# Antibody Fv variants against a Rhodobacterales DUF1127 domain-containing protein

Target (residues unprefixed): MAHVISTAHSTQSLTARIRAAVASLADSWGKAREFQRTYNELDALSDHELSDIGVRRDDIADLSRRHVYG

Starting Fv (heavy chain H: and light chain L:, each numbered sequentially): VH: EVQLVESGGGLVKPGGSLRLSCAASGFTFSDYYMHWVRQTPEKRLEWVATIVPGLNFEYFPDSVKGRFTISRDNAKNSLYLQMNSLRAEDTAVYYCARRASRELLSEDNQYFVWGQGTTVTVSS VL: DIVMTQTPLSLSVTPGQPASISCKSSQRLVDSDGDNLLNWYLQKPGQSPQLLIYEASTRASGVPDRFSGSGSGTDFTLKISRVEAEDVGVYYCMQTYSLPWTFGGGTKVEIK

This is the structural model for those sequences.
């Protein structure tokens, strides 16, 4: 049986993958927090104030998502 | 007297970058909605960017989203448009514009003010 | 995006005669307060646009009484009761109801 399970994956390789996963998770949470902030700021405006900036109340979620996520 | 003076336009090759500036005077800059509007060589007007005072919210139409960013520096009474990855269709006169909120309107004859414009030409 | 359609594309007017410009939107422009969120601008030759009318019918300060705006919903009209030489230029309507804010294609007014 000539197949050997490779142990060539270094501790650095595993550590790098864990750091990338943590950074990705932190980035996702940061964007979710920014989405909620933008949403709450727009939703707190009156219909008159929203109208002033060309935002329909029904569009707040989509505009907030677009602002944060693209 | 309310004044808006744009600068930073010029000739640039496709894929290049430019940063436009708008110097504001004669009003409390931090209180006003600020916008960039462009006029193409065909004389069509296009709203390009909006920044709203006091909110974490800017708006760009799909034609420029991801390539342009808008910012303001209230200490310098200045509005900026950073334009990256420029294309031939971005060729236009770029105007800075100020708008008062309708709730702040009384008999204010300065509801909507345009600058003089700065020309951006994107050409090989 | 809300499409704004202006007619006519150009007007040639004898001085002192009336002129009328139409602007139609692809959606209603009435907000929750009942205001029609449509502006009219004039761009004189070699100048930046200047506001004439906002909220469909309210003249901006300093705009002569010969300019009037009317209409509601999707159909809007700018009227000039007596065209003067200084009124030459391109007229644009613009909706501020929904982002992105959009303009009509313009109407060129000339003196004949």
């Amino acid at each position: 049986m000539a197949h050997v399970i490779s142990t060539a994956h270094s501790t650095q390789s595993l550590t790098a993958r864990i750091r990338a996963a943590v950074a990705s998770l932190a980035d996702s949470w940061g964007k979710a927090r920014e989405f909620q902030r933008t949403y709450n700021e727009l939703d707190a405006l009156s219909d008159h104030e929203l109208s002033d900036i060309g935002v329909r109340r029904d569009d707040i979620a989509d505009l907030s998502r677009r602002h944060v996520y693209g | 007297e309310v004044q808006l003076v744009e600068s930073g336009g010029g000739l640039v090759k496709p894929g290049g970058s430019l940063r436009l500036s708008c110097a504001a005077s004669g009003f409390t800059f931090s209180d006003y909605y600020m916008h960039w509007v462009r006029q193409t060589p065909e004389k069509r007007l296009e709203w390009v960017a909006t920044i709203v005072p006091g909110l974490n919210f800017e708006y760009f139409p799909d034609s420029v989203k991801g390539r342009f960013t808008i910012s303001r520096d209230n200490a310098k009474n200045s509005l900026y448009l950073q334009m990256n990855s420029l294309r031939a269709e971005d060729t236009a006169v770029y105007y800075c514009a100020r708008r008062a909120s309708r709730e702040l309107l009384s008999e204010d004859n300065q509801y909507f003010v345009w600058g003089q414009g700065t020309t951006v030409t994107v050409s090989s | 995006d809300i499409v704004m359609t202006q007619t006519p594309l150009s007007l040639s007017v004898t001085p002192g005669q009336p002129a009328s410009i139409s602007c139609k939107s692809s959606q209603r422009l009435v907000d929750s307060d009942g205001d029609n969120l449509l502006n009219w601008y004039l761009q004189k030759p070699g100048q930046s646009p200047q506001l004439l009318i906002y909220e469909a019918s309210t003249r901006a300060s300093g705009v002569p009484d010969r300019f009037s705006g009317s209409g509601s919903g999707t159909d809007f009209t700018l009227k000039i009761s007596r065209v003067e030489a200084e009124d030459v230029g391109v007229y644009y309507c613009m909706q501020t109801y929904s982002l992105p804010w959009t303009f009509g294609g313009g109407t060129k007014v000339e003196i004949k």

All structures and binding effects described here are computed predictions, and none has been measured.

Round 1. H:Tyr33Arg replaces a CDR-H1 tyrosine that rests against the target's Asp52 and Ile53. In summary, the predicted change is neutral. Arginine keeps the Ile53 contact and forms a salt bridge with Asp52, but contacts lost at H:Phe57 and H:Arg102 may offset this. The starting Fv remains the parent sequence, the best so far.

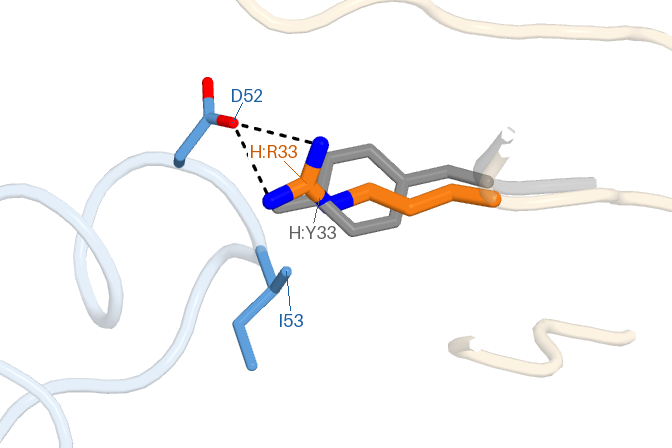
H:Tyr33Arg, with the old side chain gray, the new one orange, and target residues Asp52 and Ile53 blue. Dashes in these pictures mark polar contacts in a single prediction; the description keeps to bonds found in a majority of the models.

Round 2. L:Leu99Asn alters a CDR-L3 leucine that lies against Gly54 and shares a backbone hydrogen bond with it. The prediction reads as a large loss in affinity. No reliable bound structure emerges, and the site probably needs leucine's nonpolar bulk.

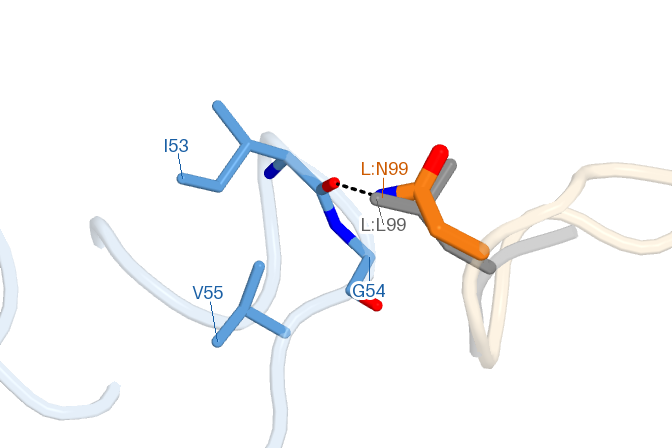
L:Leu99Asn with Ile53, Gly54 and Val55.

Round 3. L:Ser98Leu enlarges the neighboring serine, which only grazes Gly54. The thing to know is that it leaves the modelled interaction about as strong as before. Leucine merely brushes Gly54, Arg56 and Asp59, suggesting a peripheral position, and is not kept.

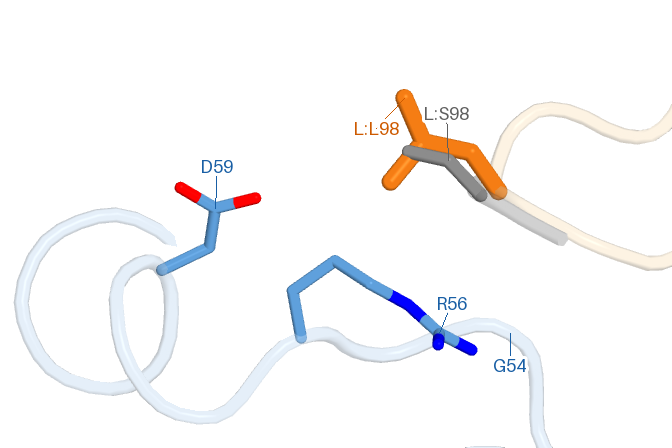
L:Ser98Leu with Gly54, Arg56 and Asp59.

Round 4. H:Phe57His changes a CDR-H2 ring seated against Leu42, Leu63 and His67 on the target's helices. With histidine, predicted binding comes out far weaker than for the parent sequence. The complex cannot be placed with confidence. A polar ring likely suits the two leucines poorly.

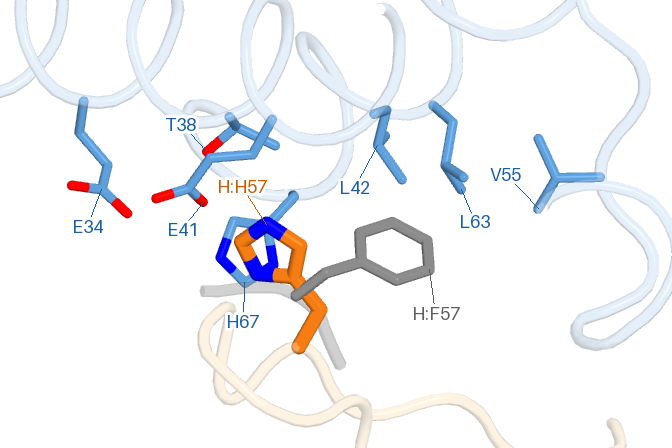
H:Phe57His with target residues including Leu42, Leu63 and His67.

Round 5. H:Ser101Phe replaces a CDR-H3 serine in marginal contact with Asp52. Predicted binding stays level. H:Glu103 gains a hydrogen bond to His48 while H:Arg102 loses contact with that histidine. The new ring apparently finds little to bury against and is not kept.

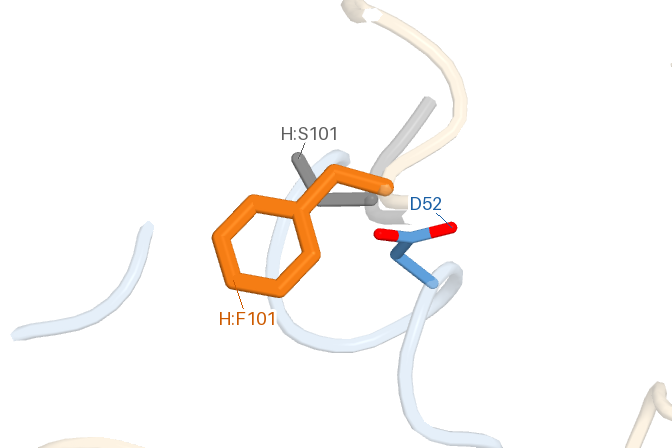
H:Ser101Phe with Asp52.

Round 6. L:Ser98Ala removes the hydroxyl from the serine skimming Gly54. The computed result amounts to a neutral change. Alanine makes the same faint contact, so the hydroxyl seems dispensable. The parent sequence stands.

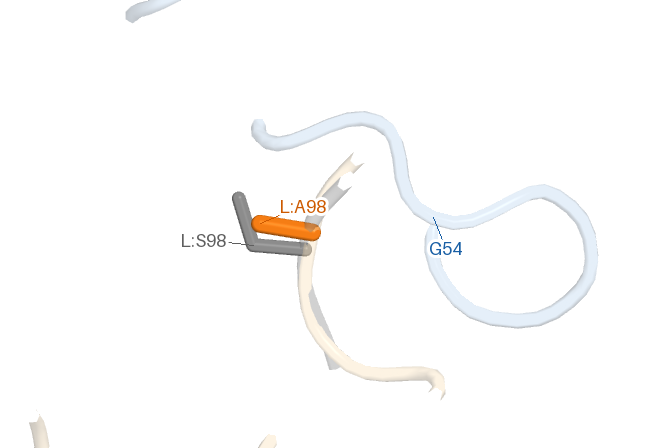
L:Ser98Ala with Gly54.

Round 7. H:Phe57Ala removes the ring that contacts Leu42, Leu63 and His67. The likely reading is a large loss in predicted affinity. No dependable binding arrangement is found, presumably because a methyl group, although nonpolar, cannot fill the space.

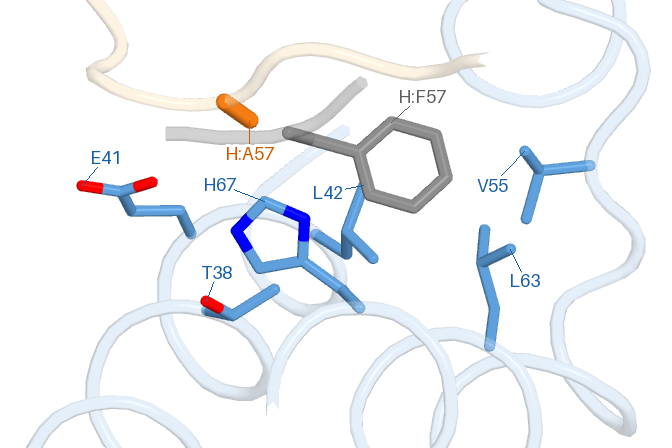
H:Phe57Ala with target residues including Leu42, Leu63 and His67.

Round 8. L:Leu99Ser puts a small polar residue in place of the leucine on Gly54. The main point is that it greatly weakens the modelled interaction. The bound position is uncertain, as with asparagine. Both residues retain the backbone groups for hydrogen bonding, which implicates lost side-chain packing.

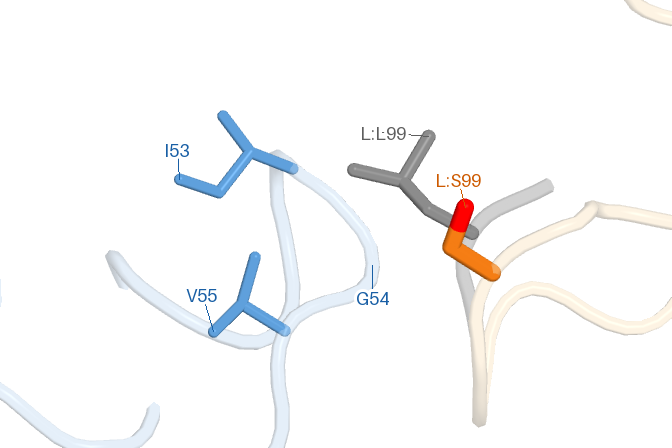
L:Leu99Ser with Ile53, Gly54 and Val55.

Round 9. H:Tyr59Met exchanges a CDR-H2 tyrosine lying against Leu63 and Arg66. With methionine, predicted binding comes out weaker than for the parent sequence. The structure is too uncertain to assign contacts, but a flexible chain may cover this surface less well than a flat ring.

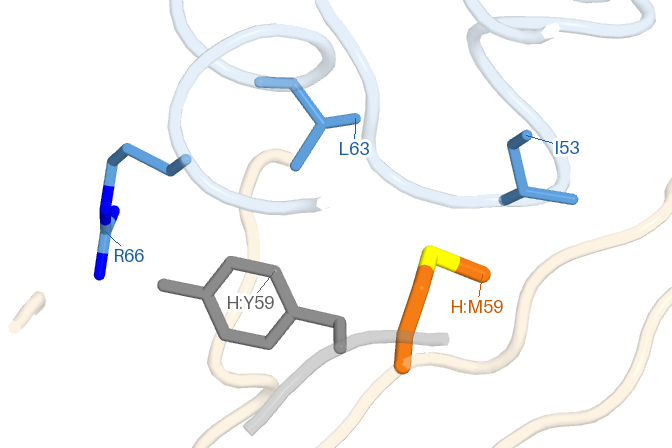
H:Tyr59Met with Ile53, Leu63 and Arg66.

Round 10. L:Leu37Phe enlarges a CDR-L1 leucine that hardly reaches Ser51 and Arg56. Computed binding holds level. Phenylalanine settles against Ser51, but L:Asp31 loses its Ser51 contacts and L:Asp33 its hydrogen bond to His48. This looks like an even trade, and the parent sequence stands.

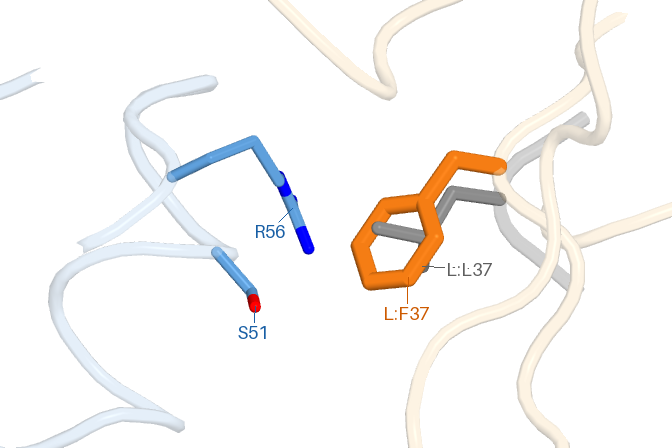
L:Leu37Phe with Ser51 and Arg56.

Round 11. H:Ser101Lys introduces a positive charge where serine grazes Asp52. In summary, this is a predicted improvement, and it enters the parent sequence. Lysine also makes little direct contact, while H:Asn56 gains a hydrogen bond to Thr38. Longer-range attraction to the acidic Glu49 and Asp52 is a plausible reason.

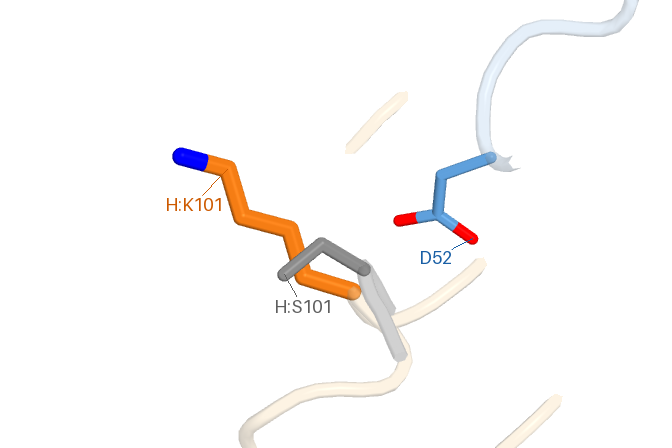
H:Ser101Lys with Asp52.

Round 12. H:Asn56Leu/H:Lys101Ser restores serine near Asp52 and replaces a CDR-H2 asparagine that touches Arg37 and hydrogen bonds to Thr38 and, through backbone, Glu41. The prediction reads as a loss in affinity. Leucine lies against Arg37 and Glu41 and keeps the Glu41 bond, but the Thr38 bonds vanish, as does one from H:Glu58 to His67. The lost bonds, the lost charge or both could be responsible.

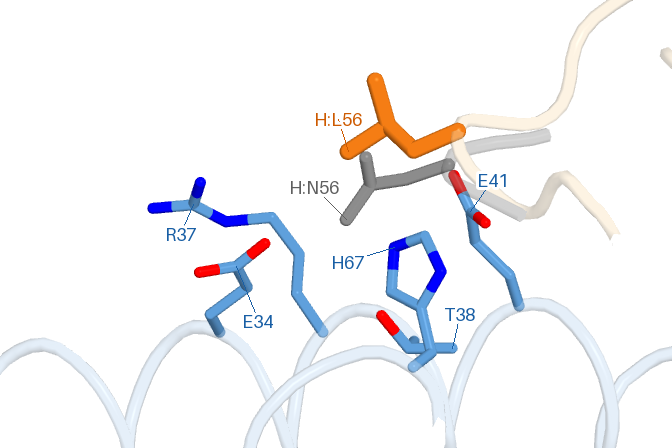
H:Asn56Leu with Glu34, Arg37, Thr38, Glu41 and His67.

Round 13. H:Arg99Gln neutralizes a CDR-H3 arginine that forms a salt bridge with Asp52 and hydrogen bonds to its backbone. The thing to know is that it strengthens the modelled interaction and is carried forward. Glutamine keeps only the backbone bond, while H:Lys101 now pairs with Glu49 and H:Leu55 reaches Leu45. The gain may come from this rearrangement, since contacts with Asp52 actually diminish.

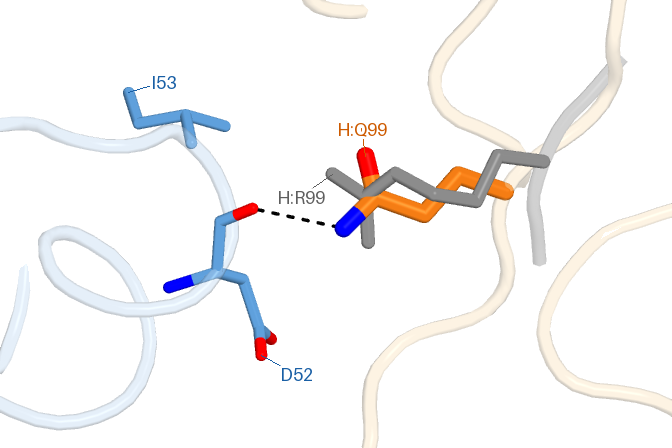
H:Arg99Gln with Asp52 and Ile53.

Round 14. H:Tyr59Glu/H:Lys101Tyr replaces both the ring on Leu63 and Arg66 and the lysine paired with Glu49. With these substitutions, predicted binding comes out weaker than for the parent sequence. H:Glu59 hydrogen bonds to His67, which loses contacts with H:Phe57 and H:Glu58, and H:Tyr101 leans on Glu49. Giving up ring packing and a salt bridge probably outweighs the new contacts, though the two effects cannot be separated.

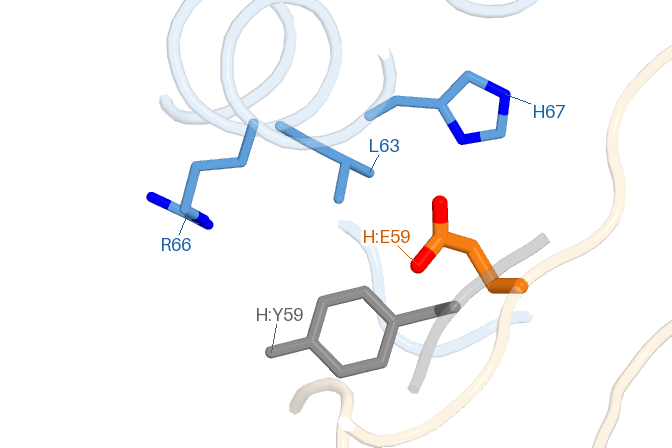
H:Tyr59Glu with Leu63, Arg66 and His67.

Round 15. H:Tyr33Arg/H:Leu55Ile changes the tyrosine on Asp52 and Ile53 and a CDR-H2 leucine touching Leu45. Predicted binding rises, and both substitutions join the parent sequence. Arginine retains the packing and adds a salt bridge to Asp52, which also gains a hydrogen bond from H:Tyr111. Isoleucine spans Glu41, Leu42 and Leu45. Arginine alone is neutral in round 1, hinting that the broader packing matters, but neither substitution is tested alone on this background.

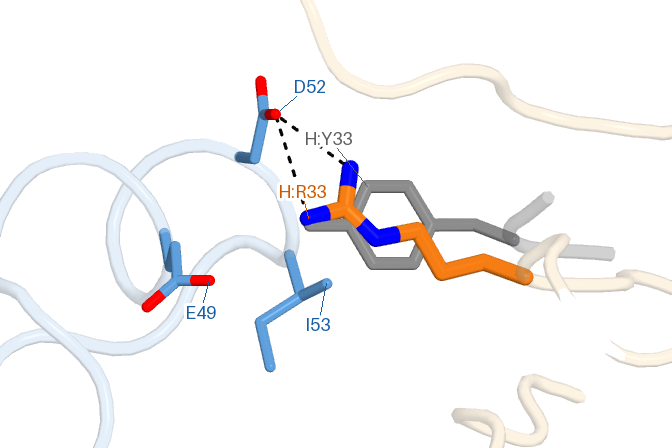
H:Tyr33Arg with Glu49, Asp52 and Ile53.

Round 16. H:Asn56Arg/H:Phe57Thr replaces the asparagine bonded to Glu34, Thr38 and Glu41 and the ring contacting Thr38, Leu42, Leu63 and His67. The computed result amounts to a large setback. H:Arg56 sits against the like-charged Arg37, while H:Thr57 hydrogen bonds to Arg37 and Glu41 but reaches neither leucine. Repulsion and lost hydrophobic packing may both contribute.

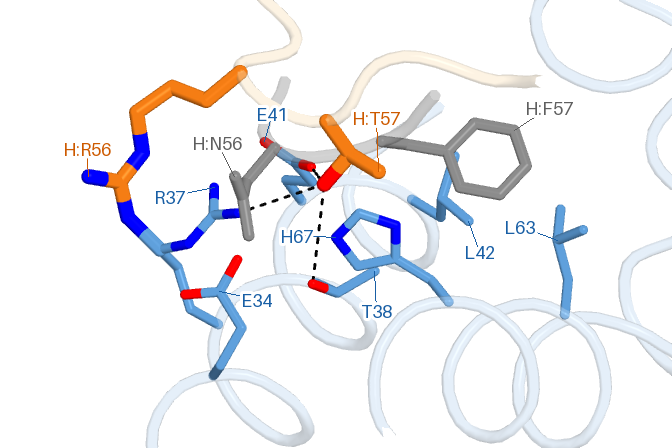
H:Asn56Arg/H:Phe57Thr with target residues including Arg37, Glu41, Leu42 and Leu63.

Round 17. H:Arg33Tyr/L:Trp101Phe reverts the arginine paired with Asp52 and shrinks a CDR-L3 tryptophan covering Ile53 and Gly54. The prediction suggests no real difference in affinity. Tyrosine hydrogen bonds to Asp52, phenylalanine keeps the Ile53 contact, and L:Leu99 now reaches Ile53 too. These contacts probably compensate for those lost, and the pair is not adopted.

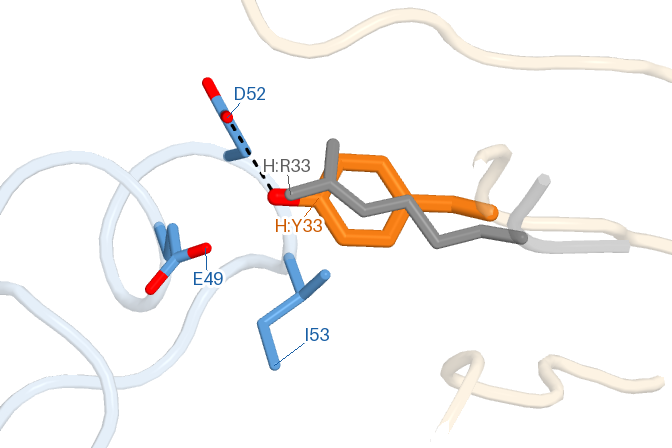
H:Arg33Tyr with Glu49, Asp52 and Ile53.

The best design overall comes from round 15. It carries H:Tyr33Arg/H:Leu55Ile/H:Arg99Gln/H:Ser101Lys and is predicted to bind far better than the starting Fv.

Final Fv: VH: EVQLVESGGGLVKPGGSLRLSCAASGFTFSDYRMHWVRQTPEKRLEWVATIVPGINFEYFPDSVKGRFTISRDNAKNSLYLQMNSLRAEDTAVYYCARQAKRELLSEDNQYFVWGQGTTVTVSS VL: DIVMTQTPLSLSVTPGQPASISCKSSQRLVDSDGDNLLNWYLQKPGQSPQLLIYEASTRASGVPDRFSGSGSGTDFTLKISRVEAEDVGVYYCMQTYSLPWTFGGGTKVEIK

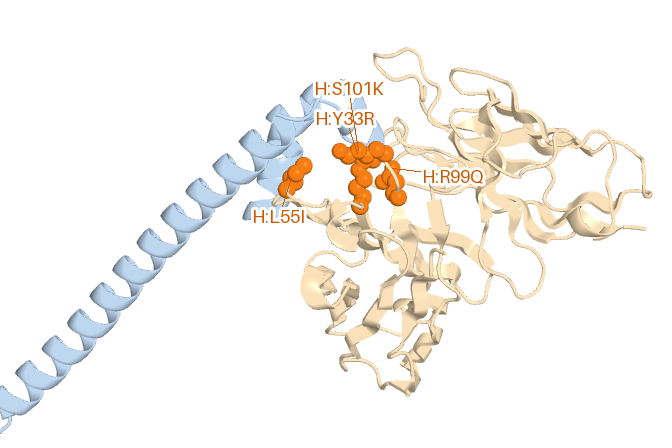
The final complex, with the target pale blue, the binder pale orange, and side chains that differ from the start as orange spheres.

Against this target, the predictions favor three hydrophobic anchors: phenylalanine at H:57 against Leu42 and Leu63, tyrosine at H:59 against Leu63 and Arg66, and leucine at L:99 on the Gly54 loop. Near Glu49 and Asp52 they favor lysine at H:101 but neutral glutamine at H:99, so the placement of positive charge appears to matter more than its amount. Isoleucine at H:55 for packing and asparagine at H:56 for hydrogen bonding are supported only by paired substitutions. H:33 accepts arginine or tyrosine, and L:37 and L:98 tolerate the changes tried. The predictions argue against smaller or more polar residues at the anchors, and possibly against a positive charge facing Arg37.